# Interface changes in a minibinder against a bacterial HEAT repeat protein

The target was a bacterial HEAT repeat-containing protein, or possibly one domain of it. Its site was a mostly helical surface, addressed by a 93-residue minibinder.

Target sequence: MRISENIELLRDKDANIAYKALKELIEVSKSSNEVYTYVNDFIEMMHDENSYVRGRGLRLLAYNAKWDKSNKINECIDEYLSHFEDDKPIISRGCIQDSVLIAKAKPELSAKIMVALETFDRIYQDSMQSLIYRDRKTAANKIRQGEE

Starting binder sequence: SLRRLARRMERAAYDYDEDAFRELAAEAIDKEGIDSRELHALVLRVLIRALERRLAAGDKDAKKKLGNMAAYFDEFFPGDGEHEEVEKAFRRR

Predicted starting complex, target first:
Amino acid sequence: MRISENIELLRDKDANIAYKALKELIEVSKSSNEVYTYVNDFIEMMHDENSYVRGRGLRLLAYNAKWDKSNKINECIDEYLSHFEDDKPIISRGCIQDSVLIAKAKPELSAKIMVALETFDRIYQDSMQSLIYRDRKTAANKIRQGEE
Amino acid sequence: SLRRLARRMERAAYDYDEDAFRELAAEAIDKEGIDSRELHALVLRVLIRALERRLAAGDKDAKKKLGNMAAYFDEFFPGDGEHEEVEKAFRRR
């Protein structure tokens, strides 16, 4: 399926269709900069009121960080990191996990990402809180060791 | 207990309460200590039971709605790539 069609499907009401589109775009992003052409769409998506759309945009930003030669992610990194305290804990988890990809692709951002991993203080009132603490430690360790 | 948690998950699935469903999935990992494979199997069983109950109640949209819940689960609780996705297994039901 064309990349442009998959970009549109990220907003599809059918979760199976949207998730399949996300997986295809991530796979392309691993070896090609073609998906990065839509980086401004991903930046817009991270503001979406629909948490699934927001999470997909954030994820695609991280998977395309290695292609970000114009430093658009650097320009919005504070906003990206604010999602460590997203209203939805599932979005916080994804951003924390994916921030390792950004740190690897953009070592100049690693110190800022590490500070955010160590200092955000939002408390979720559910079992996701324990998983988020584990994700923070795992991400920090991976960034320190230079692993993914 | 895991059995009590599974009943709570089935209620959340029956009610189409995605937030509660995901919180209970997180609880299964955090408090019951189940691994990714066990979680995927539990979620599949729970969704199938909720589907059966919704179909028995005449809800013609149940397969689509619970299929979406399966897809959302797969998106935010991915396995290690060694497990069949819950949505795919659920659709064969």

Binder helix 2 lay against target I90 and the stretch from S127 to R134, while helix 4 faced target A15, Y19, Y52 and I91. Every effect described here rests on a computed assessment of a predicted structure, not on measurement. Each round altered the reference, meaning the best design so far, and was compared with it.

## 1. Y72→F/D74→I

In short, Y72→F/D74→I likely made binding far worse. Binder Y72 had rested against target A15 and Y52, and D74 against target Y19, with a backbone hydrogen bond. The variant could not be placed reliably, so the costs of removing the hydroxyl and the carboxylate remained unresolved.

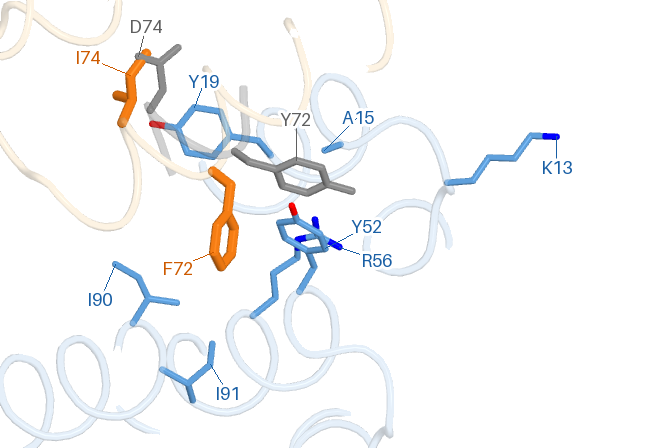
Y72→F/D74→I near target A15, Y19 and Y52, with old side chains gray, new ones orange and target residues blue. These views use one predicted model apiece and draw its polar contacts as dashes; the discussion ignores those that don't recur across predictions.

## 2. E75→M/F76→W

Given E75→M/F76→W, the model expected greatly diminished binding. Binder E75 had formed a salt bridge with target R56, and F76 had nestled among target Y52, I90 and I91. No dependable arrangement emerged, but methionine cannot supply the charge, and tryptophan may have been too bulky.

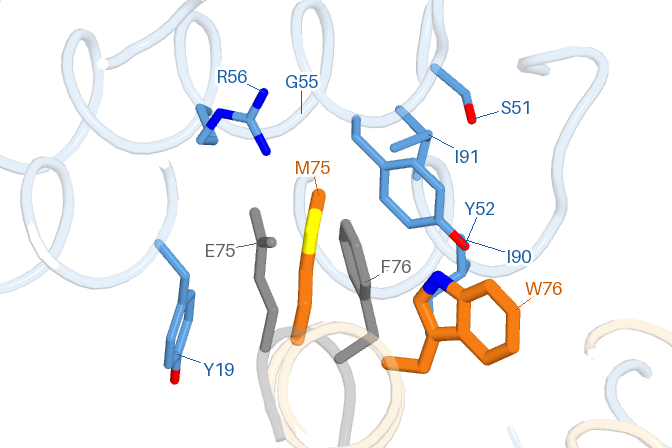
E75→M/F76→W with target Y52, R56, I90 and I91.

## 3. E75→R/F76→Y

This round examined E75→R/F76→Y, and predicted binding fell sharply. The binder's placement was uncertain. Arginine may have been repelled by target R56, the former partner of E75, while tyrosine would have brought a hydroxyl toward the nonpolar target residues I90 and I91.

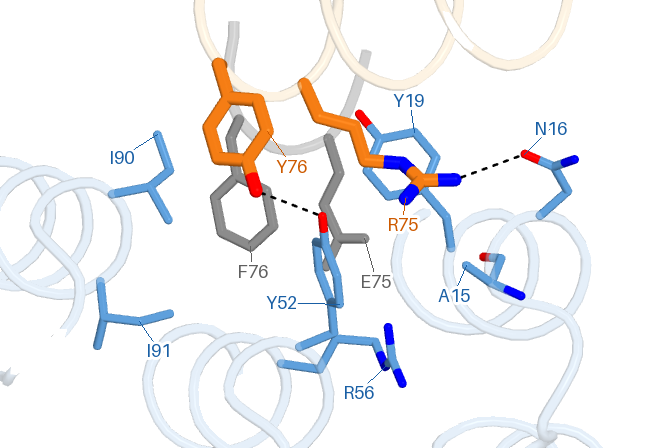
E75→R/F76→Y with target Y19, R56, I90 and I91.

## 4. K31→L/K64→R

Relative to the reference, K31→L/K64→R was predicted to strongly disfavor complex formation. Binder K31 had only grazed target S127, and K64 had formed a salt bridge with target D14. Arginine retains that charge, and with no reliable model of the complex, the contacts left the loss unexplained.

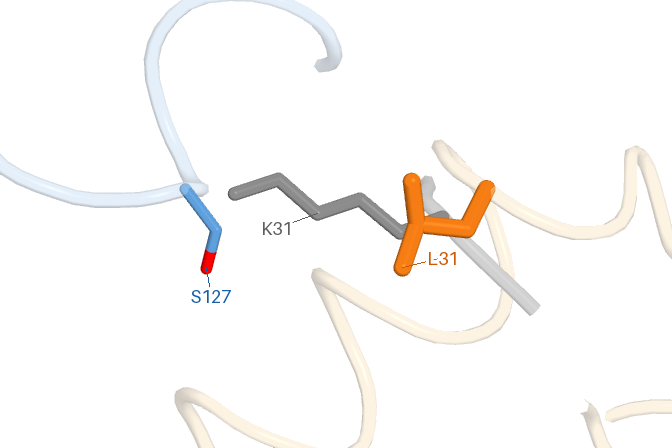
K31→L beside target S127.

## 5. F76→V/E85→Y

For F76→V/E85→Y, the prediction was much worse binding. Binder E85 had made a hydrogen bond to target Y19 and a salt bridge to target K23. The new geometry was uncertain, but tyrosine lacks that charge, and valine was probably too short to span target Y52, I90 and I91 as F76 had.

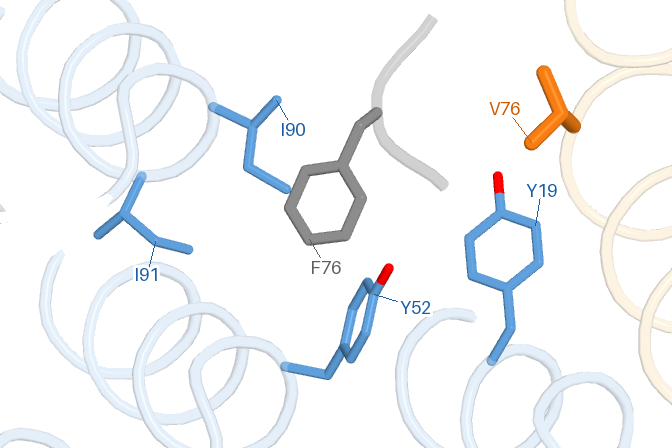
F76→V, laid onto the earlier design's pose, with target Y52, I90 and I91.

## 6. D19→Q/Y72→W

With D19→Q/Y72→W, binding was expected to be far weaker. No trustworthy binding mode was obtained. Neutral glutamine could not preserve the salt bridge from binder D19 to target K88, and tryptophan may have crowded the space that Y72 had occupied beside target A15 and Y52.

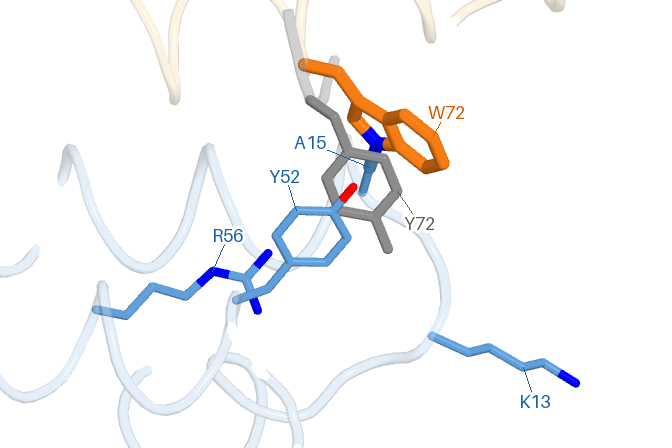
Y72→W with target K13, A15, Y52 and R56.

## 7. D30→Y/E75→Y

When D30→Y/E75→Y was examined, modelled binding dropped steeply. Binder D30 had made a hydrogen bond to target S130 and a salt bridge to target R134, while E75 had paired with target R56. Lost charge or added bulk could have been responsible, although the variant could not be positioned with confidence.

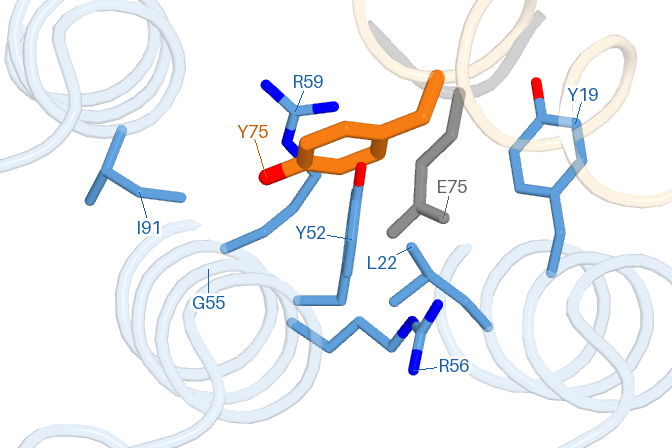
E75→Y, laid onto the earlier design's pose, with target Y19, L22 and R56.

## 8. R22→F/D30→V

Compared with the reference, still the starting design, R22→F/D30→V was predicted to favor complex formation. Binder F22 kept the contact with target I90 but gave up the hydrogen bond to target Y52. V30 exchanged polar bonds to target S130 and R134 for packing against S130 and L131. Nonpolar contact may have outweighed the lost bonds, though neither change was isolated. This variant became the reference.

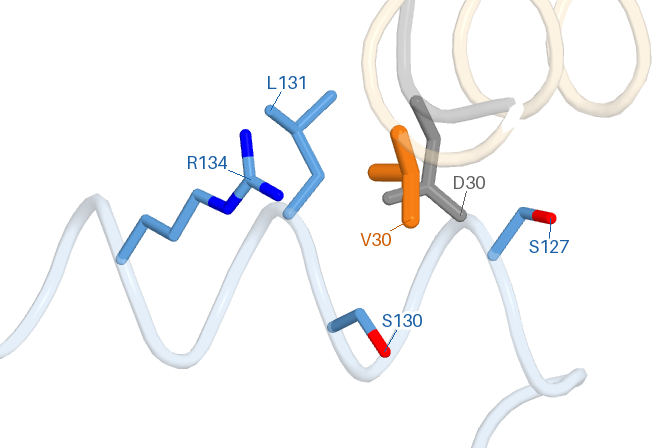
D30→V with target S127, S130, L131 and R134.

## 9. A26→I/A71→Y

The computed result for A26→I/A71→Y was far worse binding. Binder I26 reached target L131 as well as S127 and M128, and Y71 touched target A15 and N16 as alanine had. Despite gains elsewhere, binder I29 and V30 both lost target L131, suggesting that the larger residue at 26 displaced its neighbors.

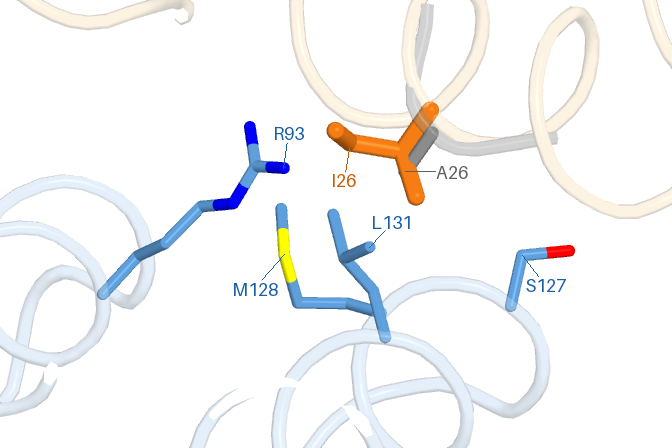
A26→I with target S127, M128 and L131.

## 10. A26→E/F76→Y

Given A26→E/F76→Y, the model expected markedly poorer binding. Binder E26 gained a salt bridge with target R93, but I29 lost target L131 and V30 lost target S130, again consistent with crowding. Y76 retained the packing of phenylalanine without its backbone hydrogen bond to target R93.

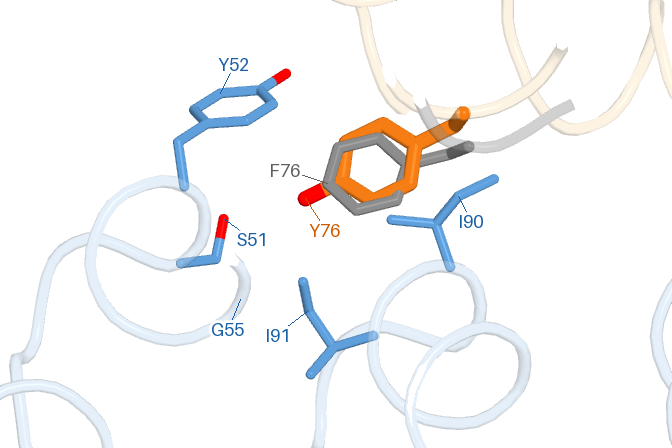
F76→Y with target Y52, G55, I90 and I91.

## 11. I34→L/A71→Q

Here I34→L/A71→Q was examined, and predicted binding was enhanced. Whereas binder A71 had touched target A15 and N16, Q71 hydrogen-bonded to the A15 backbone and reached target Y19. This may have offset lost contacts, including the salt bridge from binder E75 to target R56. Loop position 34 had no stable target contact before or after, though an indirect contribution remained possible. Both changes were carried forward.

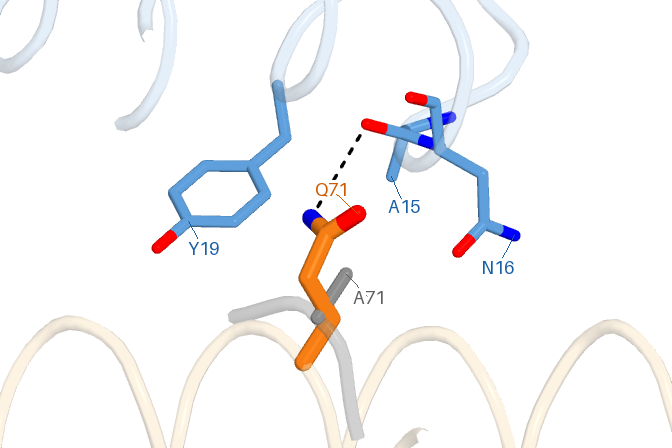
A71→Q with target A15, N16 and Y19.

## 12. I29→R/Y72→L

Relative to the reference, I29→R/Y72→L seemed to favor the modelled complex. Binder R29 stayed against target L131, despite the like charge of target R134 nearby. L72 retained target A15 and Y52, while binder N68 gained hydrogen bonds to target D14 and the A15 backbone. The smaller leucine perhaps let helix 4 settle closer, although binder E23 and F76 lost hydrogen bonds. The pair entered the reference.

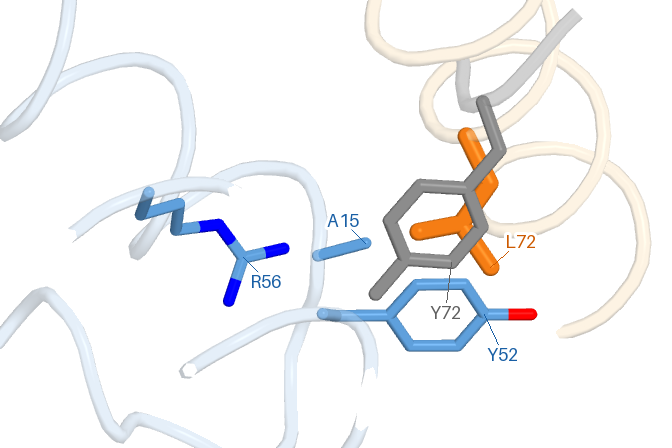
Y72→L with target A15, Y52 and R56.

## 13. N68→D/Q71→A

In brief, N68→D/Q71→A left predicted binding about the same. Binder D68 kept the hydrogen bond to the target A15 backbone but replaced the one to target D14 with a close approach of like charges. A71 lost target Y19. The contacts did not explain this tolerance, and the reference was retained.

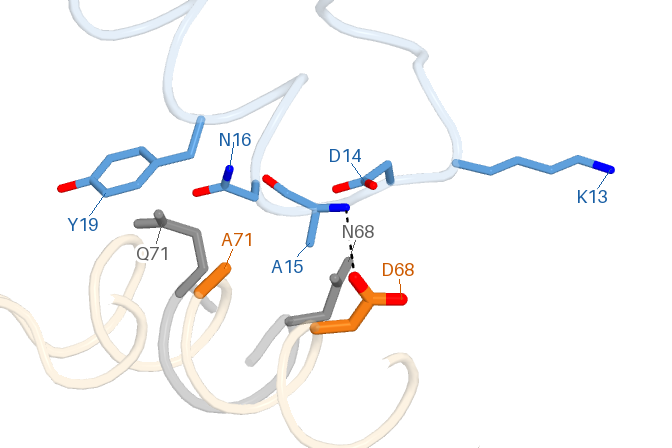
N68→D/Q71→A with target D14, A15, N16 and Y19.

## 14. E27→L/Q71→H

With E27→L/Q71→H, the model expected much weaker binding. Binder L27 touched target S127 as glutamate had, while H71 gained a hydrogen bond to target N16 and lost target Y19. Alanine had been tolerated without that contact, so losses elsewhere may have mattered more: binder R29 left target L131, and V30 left target S127.

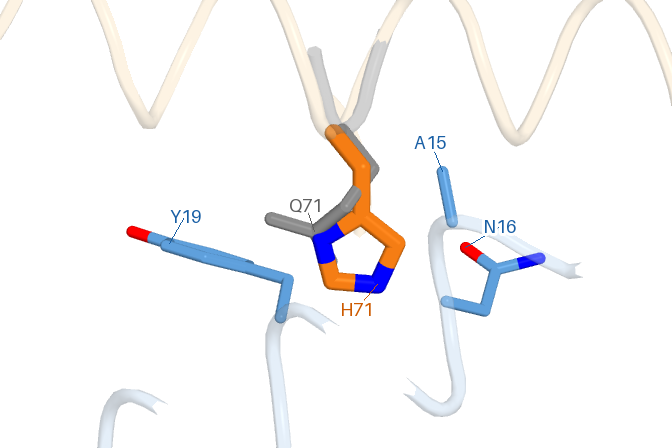
Q71→H with target A15, N16 and Y19.

## 15. V30→I/E85→D

This round examined V30→I/E85→D, which greatly diminished computed binding. Binder I30 extended its contacts to target R134, but R29 lost target L131. D85 scarcely reached target K23, probably being too short to keep glutamate's salt bridge there or its hydrogen bond to target Y19.

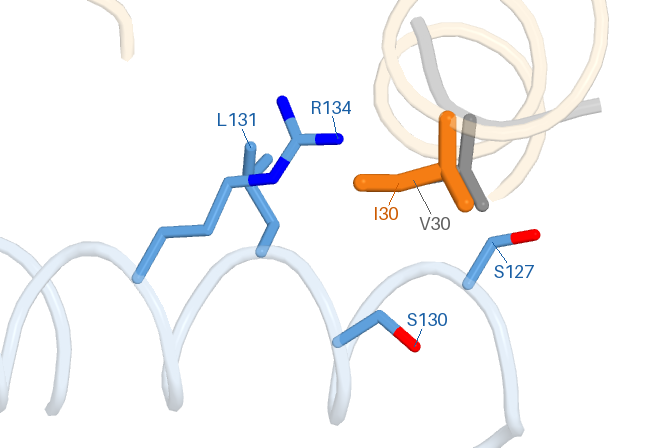
V30→I with target S127, S130, L131 and R134.

## 16. E23→Q/L72→F

Against the reference, E23→Q/L72→F was predicted to disfavor complex formation. Binder Q23 kept target Q125 but lost M128, and F72 kept target Y52 but lost A15. The hydrogen bond from binder N68 to target D14 also disappeared, so the ring may have seated helix 4 less well than leucine.

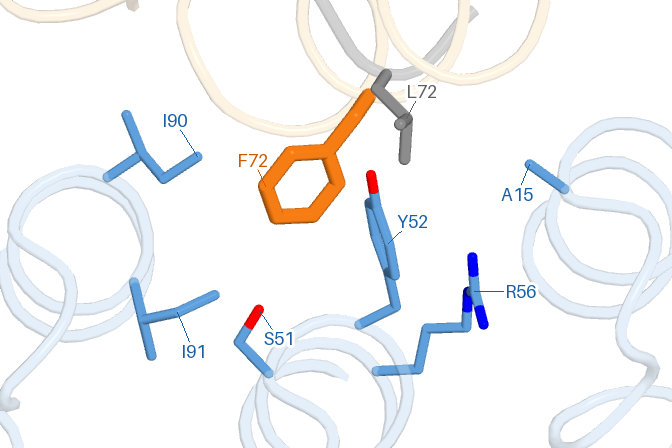
L72→F with target A15, Y52 and R56.

## Final design and target preferences

The best design came from round 12 and carried R22→F/I29→R/D30→V/I34→L/A71→Q/Y72→L. Its predicted binding was far better than that of the start, and its interface was modelled with confidence.

Final binder sequence: SLRRLARRMERAAYDYDEDAFFELAAEARVKEGLDSRELHALVLRVLIRALERRLAAGDKDAKKKLGNMAQLFDEFFPGDGEHEEVEKAFRRR

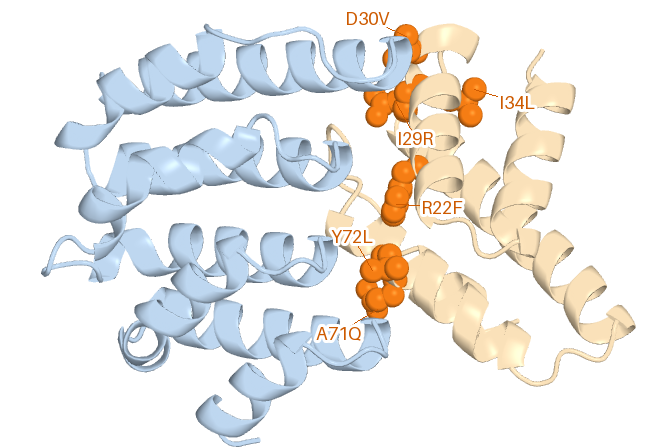
The final complex, with the target pale blue, the binder pale orange and side chains that differ from the start as orange spheres.

Because all changes came in pairs, preferences at single positions remained inferences. On binder helix 2, the predictions favored phenylalanine at 22 against target I90, a small alanine at 26 and a compact valine at 30, leaving room for residue 29 to reach target L131. Binder D19 supplied an acidic partner for target K88.

On helix 4, they favored leucine at 72 between target A15 and Y52, and phenylalanine at 76 against target Y52, I90 and I91. Position 68 accepted asparagine or aspartate bonded to the target A15 backbone, and position 71 accepted glutamine or alanine. Glutamates at 75 and at loop position 85 complemented target R56 and K23, respectively.

The predictions disfavored variants that enlarged binder residue 26, placed a ring at 71, replaced F76, removed the charge of E75 or shortened E85. Added contacts did not rescue designs in which helix 2 lost part of its packing around target L131.